Antibody variants against a bacterial clan AA aspartic protease

Target, a bacterial clan AA aspartic protease: MGLVYADIELINAEDVALARRYVIGEDEIKKINVSMLVDTGAYNLCINESIQEQLQLPFIEKRKAQLANGHIEEYDVVGPVKVKFKNRNTVCNALVLDGSNEPLLGAIPLEDMDVLVHPLRQELIVNPEHPYFAQMKLK

Starting antibody Fv, with each chain numbered sequentially: VH: QVQLVQSGAEVKKPGASVKVSCKAFGYIFIIYTTHWVRQAPGQGLEWVGWIKTRRGITNYAQKFQGRVTMTRDTSISTAYMELSRLRSDDTAVYYCARGEMLYIYMDIWGQGTMVTVSS VL: DIQMTQSPSSVSASVGDRVTIACRASESISLYFNWYQQRPGKAPQLLIYAAVVLFSGVPSRFSGSGSGTDFTLTINSLQPEDFATYYCQQYYNSRLTFGGGTKLEIK

Predicted complex (target, then binder):
Amino acid sequence: MGLVYADIELINAEDVALARRYVIGEDEIKKINVSMLVDTGAYNLCINESIQEQLQLPFIEKRKAQLANGHIEEYDVVGPVKVKFKNRNTVCNALVLDGSNEPLLGAIPLEDMDVLVHPLRQELIVNPEHPYFAQMKLK
Amino acid sequence: QVQLVQSGAEVKKPGASVKVSCKAFGYIFIIYTTHWVRQAPGQGLEWVGWIKTRRGITNYAQKFQGRVTMTRDTSISTAYMELSRLRSDDTAVYYCARGEMLYIYMDIWGQGTMVTVSS
Amino acid sequence: DIQMTQSPSSVSASVGDRVTIACRASESISLYFNWYQQRPGKAPQLLIYAAVVLFSGVPSRFSGSGSGTDFTLTINSLQPEDFATYYCQQYYNSRLTFGGGTKLEIK
Repeated sequence: MGLVYADIELINAEDVALARRYVIGEDEIKKINVSMLVDTGAYNLCINESIQEQLQLPFIEKRKAQLANGHIEEYDVVGPVKVKFKNRNTVCNALVLDGSNEPLLGAIPLEDMDVLVHPLRQELIVNPEHPYFAQMKLK
Repeated sequence: QVQLVQSGAEVKKPGASVKVSCKAFGYIFIIYTTHWVRQAPGQGLEWVGWIKTRRGITNYAQKFQGRVTMTRDTSISTAYMELSRLRSDDTAVYYCARGEMLYIYMDIWGQGTMVTVSS
Repeated sequence: DIQMTQSPSSVSASVGDRVTIACRASESISLYFNWYQQRPGKAPQLLIYAAVVLFSGVPSRFSGSGSGTDFTLTINSLQPEDFATYYCQQYYNSRLTFGGGTKLEIK
């Protein structure tokens, strides 16, 4: 089975709030469409420096993360970012990867969007059991 | 080394409760689901439910609604299943299993915990 | 709940034989379907996921096929270690169900 990529819209959630308060116009909300690698082995949403330059997400903190085999590296955590896939969306923070590393759609946003991989087409889809929006059972 | 280690065998009387633990090693606990599956002696596999370990959201098979509670402690990477109002047909081996989120398969299984319910 | 019906309930075969095990869903479940192997006294092991994809480390003599309601597990050139019970499992909806199992005995 090959790699799975998904077309994701990333939106600066602070800009959305400012636009709702009429501090900026709707056309000033920073957002980007990105092909992201679907990677349940990654915990977080991960963007690269180029995407961050376009989104200008607020800095939150530096966080240490252990890489595959050995090294602990420090990454900027930025956000909040609104993540949109088809009729799903979620709000989360992102790690900023060095340079031109490809962006990753990690387990946290994947879980929150209630999505699966279509076995035949090898593409990310919304959960067919909940075709209109993500669901959790309240009862 | 990726593994699930379960608590030891239990002998219980009808009407009692049992709580089985399942400790995860070698993987990031909160990015997987933990399933519970039971198998009565000489019988097939029966899905009891799952817990999404990050947020603690649960989903139970209809048969167990109202009698089963699944919890977890993320600080020690441990999932729990508690079954109440036990009866003799609850006698089974109870497995925990790691669940993949996109293809919903159970790729790592615990060794099983025998729960015997007898008067 | 979606019922998963396995057939046959048991089968005897010789080393080297080709064995086919069937599983039928009570409604169409597309490819949201997995196969497990359980050797005597052991926990189950994942064999095939998404109906057709061989899990890592599973011998190539195993294969899965089907979609919708009818699914098949095939073992080519049966080996002594394949003596086990085989279970199908659907995940089309959030209430997962297993088939009743097929016990494979080596003559």

Every gain, loss and neutral effect described here, like every structure, is a computational estimate rather than a measurement.

Design 1. What happens on mutating K to N at position 52 of the heavy chain, in CDR-H2?

Prediction: The design ranks worse than the start, which remains the incumbent. Heavy-chain K52 lies against target E111, whereas the variant cannot be placed reliably on the target. Asparagine is shorter and uncharged, so it may lack the reach and positive charge that suit this acidic neighbor.

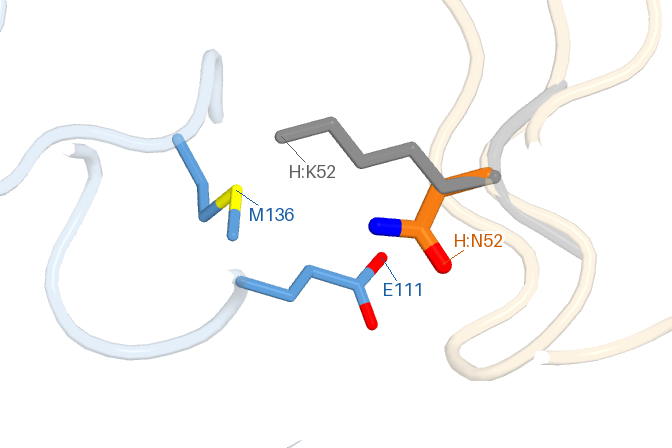
Heavy-chain K to N at position 52 with target E111 and M136, showing the old side chain in gray, the new one in orange and target residues in blue. Throughout, dashed lines are the polar contacts of just the one model drawn; the discussion ignores those that don't recur across predictions.

Design 2. How does S to Q at position 94 of the light chain, in CDR-L3, compare?

Prediction: It scores below the incumbent and is dropped. Light-chain S94 forms a backbone hydrogen bond with target E129. Glutamine could in principle keep such a bond, but the variant has no dependable modelled arrangement. The longer side chain may be hard to accommodate here.

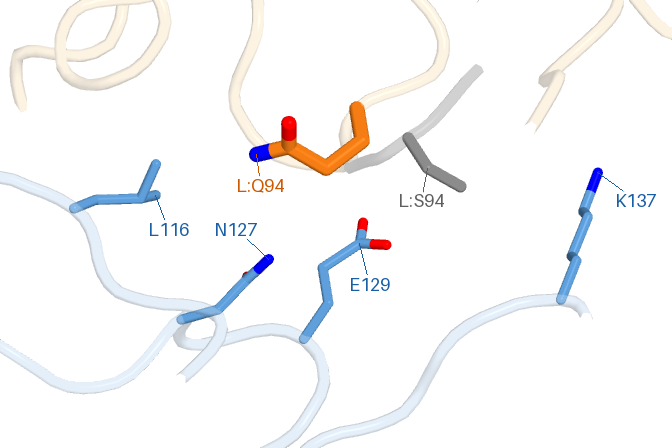
Light-chain S to Q at position 94, with target L116, N127, E129 and K137.

Design 3. What is the effect of L to W at position 102 of the heavy chain, in CDR-H3?

Prediction: The mutation is predicted to be deleterious, and leucine stays. Heavy-chain L102 nestles among target T40, V115, L116 and V117, and its backbone hydrogen-bonds to that of V117. The variant's placement is uncertain, but a bulky indole could plausibly crowd this site and push the backbones apart.

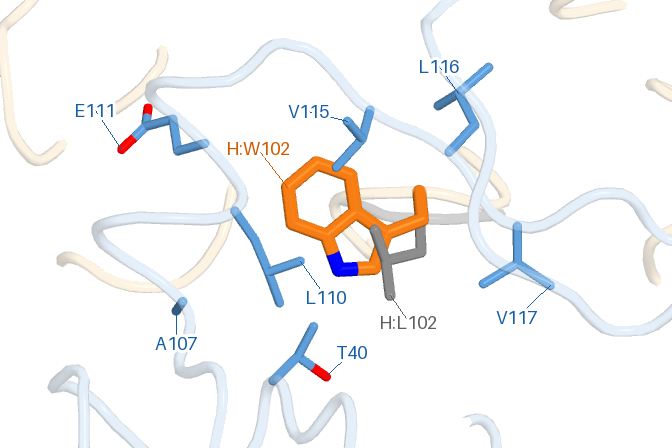
Heavy-chain L to W at position 102, with target residues including T40, V115, L116 and V117.

Design 4. What follows from T to Y at position 33 of the heavy chain, in CDR-H1?

Prediction: Predicted affinity rises, and this design becomes the incumbent. Neither threonine nor tyrosine touches the target consistently, and heavy-chain M101 loses its contact with target L110. The contacts do not explain the gain.

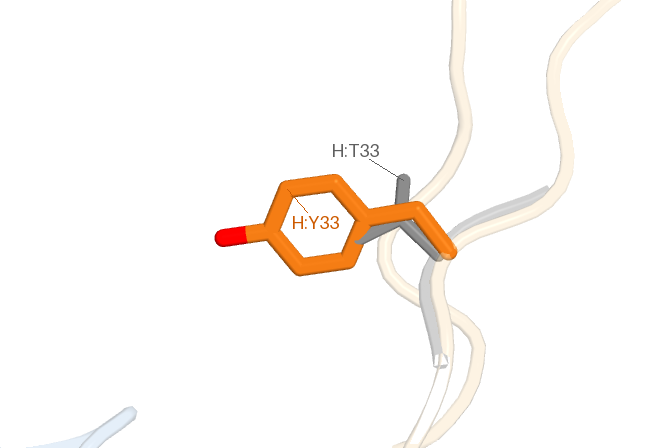
Heavy-chain T to Y at position 33, with no target residue near enough to be drawn.

Design 5. How do the heavy-chain mutations I to P at position 31, in CDR-H1, and R to K at position 55, in CDR-H2, fare together?

Prediction: The pair is predicted to be neutral and is not carried forward. Heavy-chain P31 keeps isoleucine's contacts with target Y43 and A107 but loses G41. Heavy-chain K55 preserves arginine's salt bridge to target D112 while giving up M136, and heavy-chain M101 regains target L110. Retaining a nonpolar surface and a positive charge may be enough, although opposing effects could also cancel.

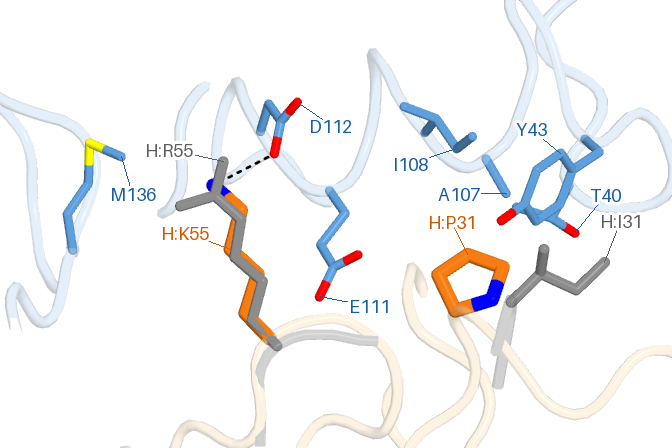
Heavy-chain I to P at position 31 and R to K at position 55, with target residues including Y43, A107, D112 and M136.

Design 6. Where does S to T at position 94 of the light chain rank?

Prediction: It ranks far worse, so serine is retained. In the incumbent, light-chain S94 engages target E129 through both backbone and side-chain hydrogen bonding. Threonine keeps a hydroxyl, yet no trustworthy complex emerges. Together with the glutamine result, this suggests that the position has little tolerance for added bulk, even a methyl branch next to the backbone.

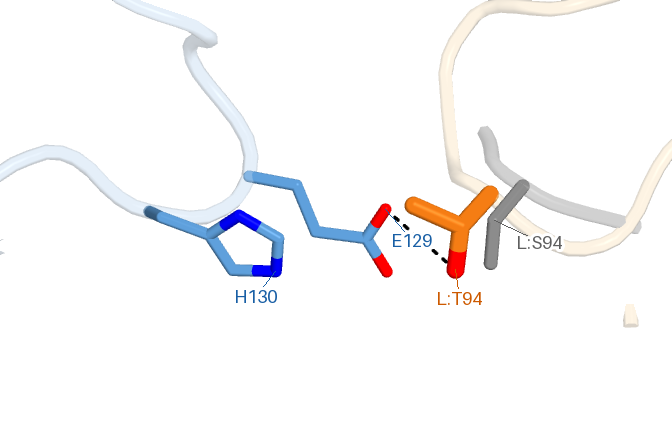
Light-chain S to T at position 94, with target E129 and H130.

Design 7. What happens when heavy-chain L to F at position 102 accompanies light-chain V to Y at position 52, in CDR-L2?

Prediction: Predicted affinity falls steeply, and both mutations are discarded. In the incumbent, heavy-chain L102 rests against target T40, V115 and V117, while light-chain V52 has no lasting contact. The variant's contacts cannot be assigned with confidence. An oversized aromatic ring at heavy-chain position 102 would echo the tryptophan result, but the light-chain mutation may contribute too.

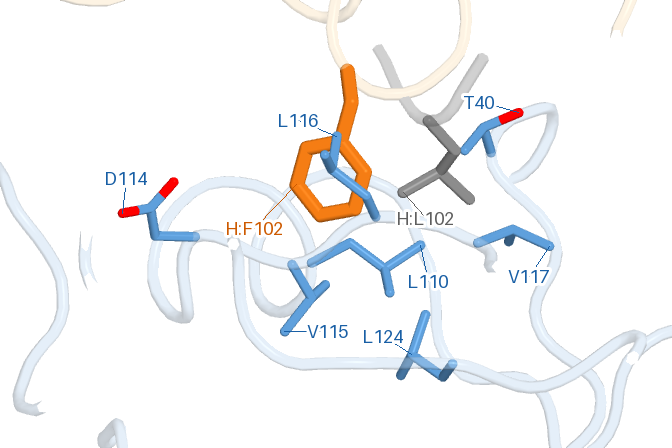
Heavy-chain L to F at position 102, with target residues including T40, V115 and V117.

Design 8. What comes of pairing heavy-chain I to D at position 57, in CDR-H2, with heavy-chain L to V at position 102?

Prediction: The design scores about level with the incumbent, which is kept. Heavy-chain D57 maintains isoleucine's contact with target K137 and adds M136. Heavy-chain V102 still touches target T40 and V117, trades V115 for L116, and makes a backbone hydrogen bond with V117. Nearby, heavy-chain T58 gains a backbone hydrogen bond to target K137, and heavy-chain E100 replaces M101 against target T40. A small aliphatic residue appears to fit heavy-chain position 102 more easily than an aromatic one, though valine is not tested alone.

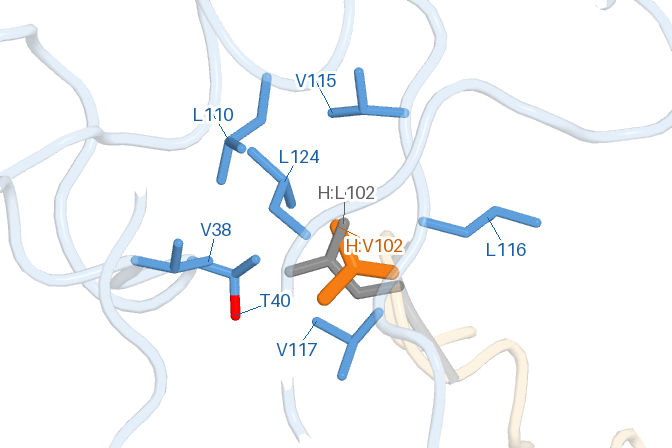
Heavy-chain L to V at position 102, with target residues including T40, V115, L116 and V117.

Design 9. How does the combination of R to K at position 55 and M to F at position 101, in heavy-chain CDR-H2 and CDR-H3, fare?

Prediction: It scores far below the incumbent and is set aside. Heavy-chain R55 pairs with target D112 and touches M136, while heavy-chain M101 fits against target T40, A107 and E111. No reliable placement is found for the variant. Because the same lysine appears in a neutral pair, suspicion falls on the rigid phenyl ring replacing flexible methionine, although its effect is not isolated.

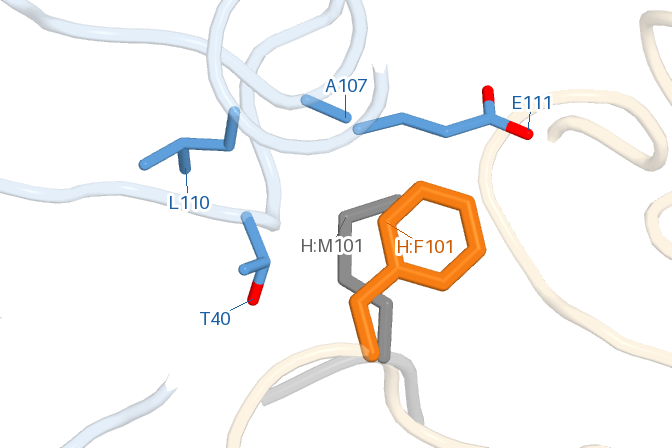
Heavy-chain M to F at position 101, with target T40, A107, L110 and E111.

Design 10. What is the joint effect of heavy-chain I to D at position 31 and I to V at position 57?

Prediction: The design is predicted to bind much more weakly, and the incumbent stands. Heavy-chain I31 covers target G41, Y43 and A107, and heavy-chain I57 meets target K137; how the variant sits is unresolved. Burying a carboxylate against an uncharged patch is the likelier problem, since nonpolar proline is tolerated there in design 5. A cost from the valine cannot be excluded.

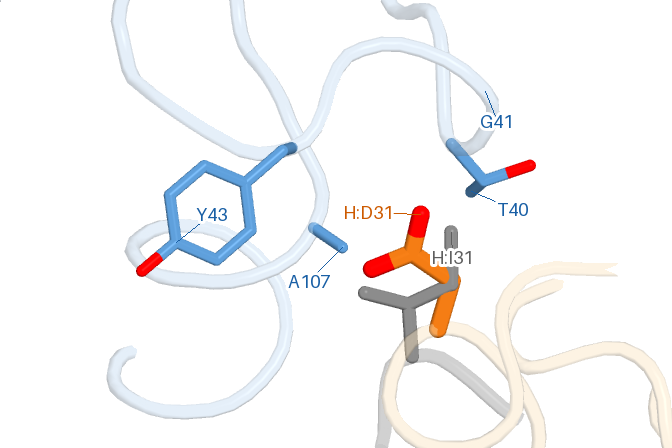
Heavy-chain I to D at position 31, with target T40, G41, Y43 and A107.

Design 11. What does E to H at position 100 of the heavy chain, in CDR-H3, do?

Prediction: It is predicted to be beneficial and joins heavy-chain Y33 in the incumbent. Both glutamate and histidine only graze target T40, while elsewhere light-chain Y32 picks up a contact with target P128. Removing a negative charge at the interface may help, but the local contacts offer no clear explanation.

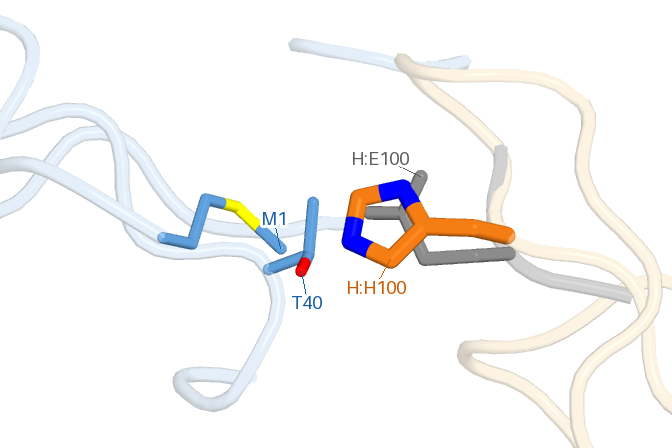
Heavy-chain E to H at position 100, with target M1 and T40.

Design 12. How do S to N at position 30 and L to G at position 31, both in light-chain CDR-L1, affect the ranking?

Prediction: The design ranks better, and both mutations are carried forward. Light-chain S30 has no stable contact, whereas N30 brushes target H118, P119 and L120. Light-chain L31 presses against target P119 and L120, which G31 only skims. Meanwhile, light-chain framework residue S67 meets target L120, heavy-chain H100 settles against target T40 with a hydrogen bond, and light-chain Y32 loses target P128. Removing the leucine side chain may let the antibody seat differently, but neither mutation can be credited alone.

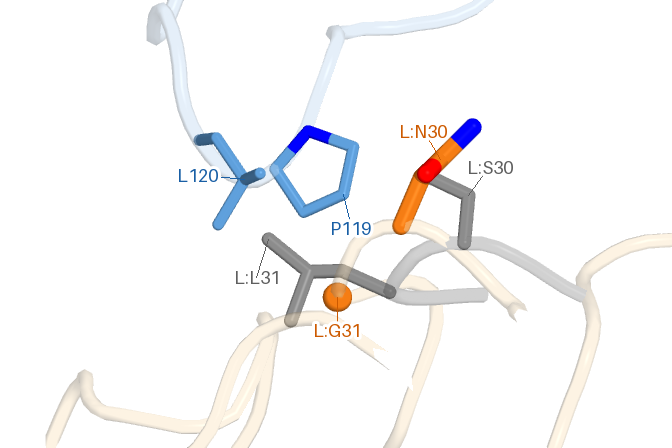
Light-chain S to N at position 30 and L to G at position 31, with target P119 and L120.

Design 13. What follows from I to L at position 104 of the heavy chain, in CDR-H3?

Prediction: Predicted affinity falls, so isoleucine stays. Heavy-chain I104 sits against target L116, which leucine scarcely reaches. Heavy-chain L102 gains contact with target L116, but light-chain S94 loses its hydrogen bonding to target E129. Since the two side chains are isomers, the position of the branch probably matters, with effects that spread to the light chain.

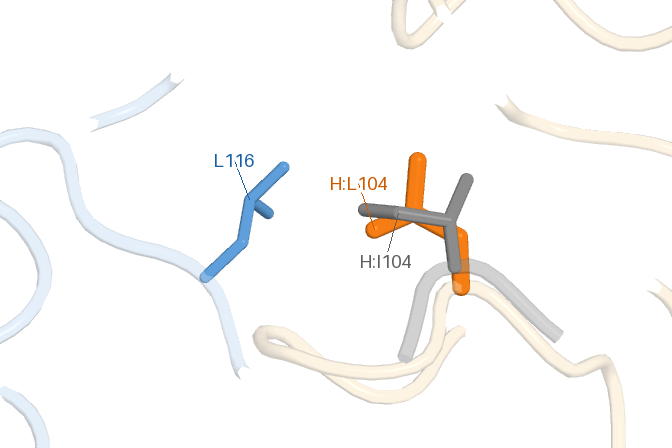
Heavy-chain I to L at position 104, with target L116.

Design 14. How does N to L at position 30 of the light chain compare?

Prediction: Predicted affinity is essentially unchanged, and the incumbent keeps asparagine. Light-chain N30 makes glancing contact with target H118, P119 and L120, and L30 does so only with H118. Such a loosely engaged position seems to accept either polar or nonpolar chemistry.

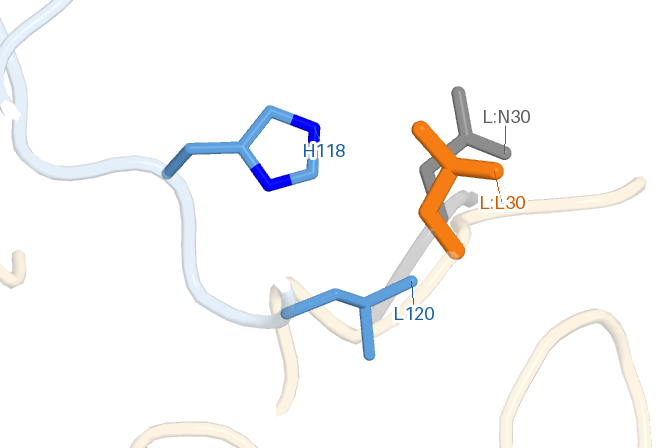
Light-chain N to L at position 30, with target H118 and L120.

Design 15. What happens on mutating R to L at position 55 of the heavy chain?

Prediction: The design is predicted to bind more tightly and becomes the incumbent. Heavy-chain L55 gives up arginine's salt bridge to target D112 and lies against E111 instead. Target Q135 also gains a hydrogen bond from heavy-chain K52 and contact with heavy-chain I57. The lost charge may be dispensable because heavy-chain R54 still pairs with target E111 and D112, leaving leucine to cover the hydrocarbon part of the glutamate.

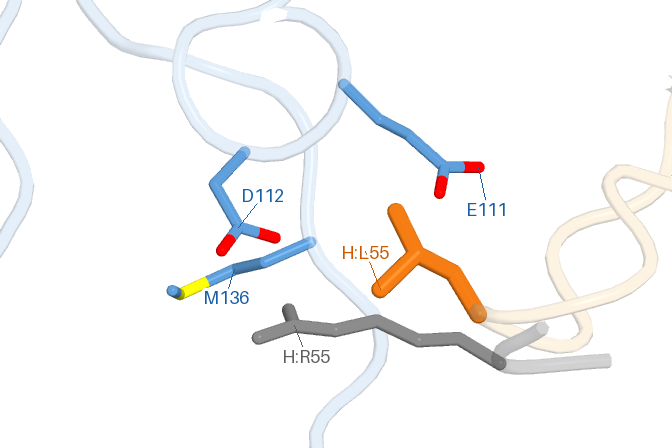
Heavy-chain R to L at position 55, with target E111, D112 and M136.

Design 15 is the best overall, ranking far better than the start, with a confidently modelled interface. It carries heavy-chain Y33, L55 and H100, together with light-chain N30 and G31.

Its sequence: VH: QVQLVQSGAEVKKPGASVKVSCKAFGYIFIIYYTHWVRQAPGQGLEWVGWIKTRLGITNYAQKFQGRVTMTRDTSISTAYMELSRLRSDDTAVYYCARGHMLYIYMDIWGQGTMVTVSS VL: DIQMTQSPSSVSASVGDRVTIACRASESINGYFNWYQQRPGKAPQLLIYAAVVLFSGVPSRFSGSGSGTDFTLTINSLQPEDFATYYCQQYYNSRLTFGGGTKLEIK

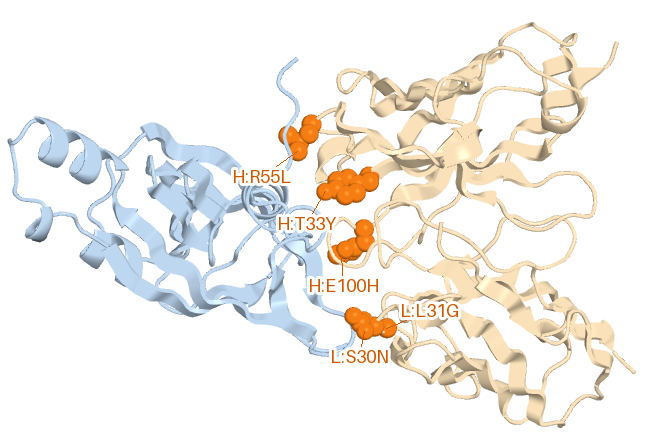
The whole final complex, with the target in pale blue, the antibody in pale orange and side chains that differ from the start as orange spheres.

Against this target, the predictions favor a heavy-chain CDR-H3 with well-fitted, nonaromatic hydrophobic residues: M101 against target T40, A107 and E111, L102 along the strand containing target V115 and V117, and I104 on target L116. Hydrogen bonds complete this core, linking heavy-chain H100 to target T40, heavy-chain Y103 to target Q122, and the backbone of heavy-chain L102 to target V117.

Around the core, they favor a nonpolar residue at heavy-chain position 31 for target Y43 and A107. Positive heavy-chain K52 and R54 complement the acidic stretch of target E111, D112 and D114, while leucine outranks arginine at heavy-chain position 55. Tyrosine is preferred at heavy-chain position 33 for reasons the contacts leave open. The light chain does best with S94 beside target E129 and with the N30 and G31 pair near target P119 and L120, although position 30 also accepts leucine.

The predictions argue against enlarging light-chain S94, shortening heavy-chain K52 to asparagine, replacing heavy-chain I104 with leucine, or putting an aromatic ring at heavy-chain position 102. On the less certain evidence of paired mutations, they also disfavor phenylalanine at heavy-chain position 101 and aspartate at heavy-chain position 31.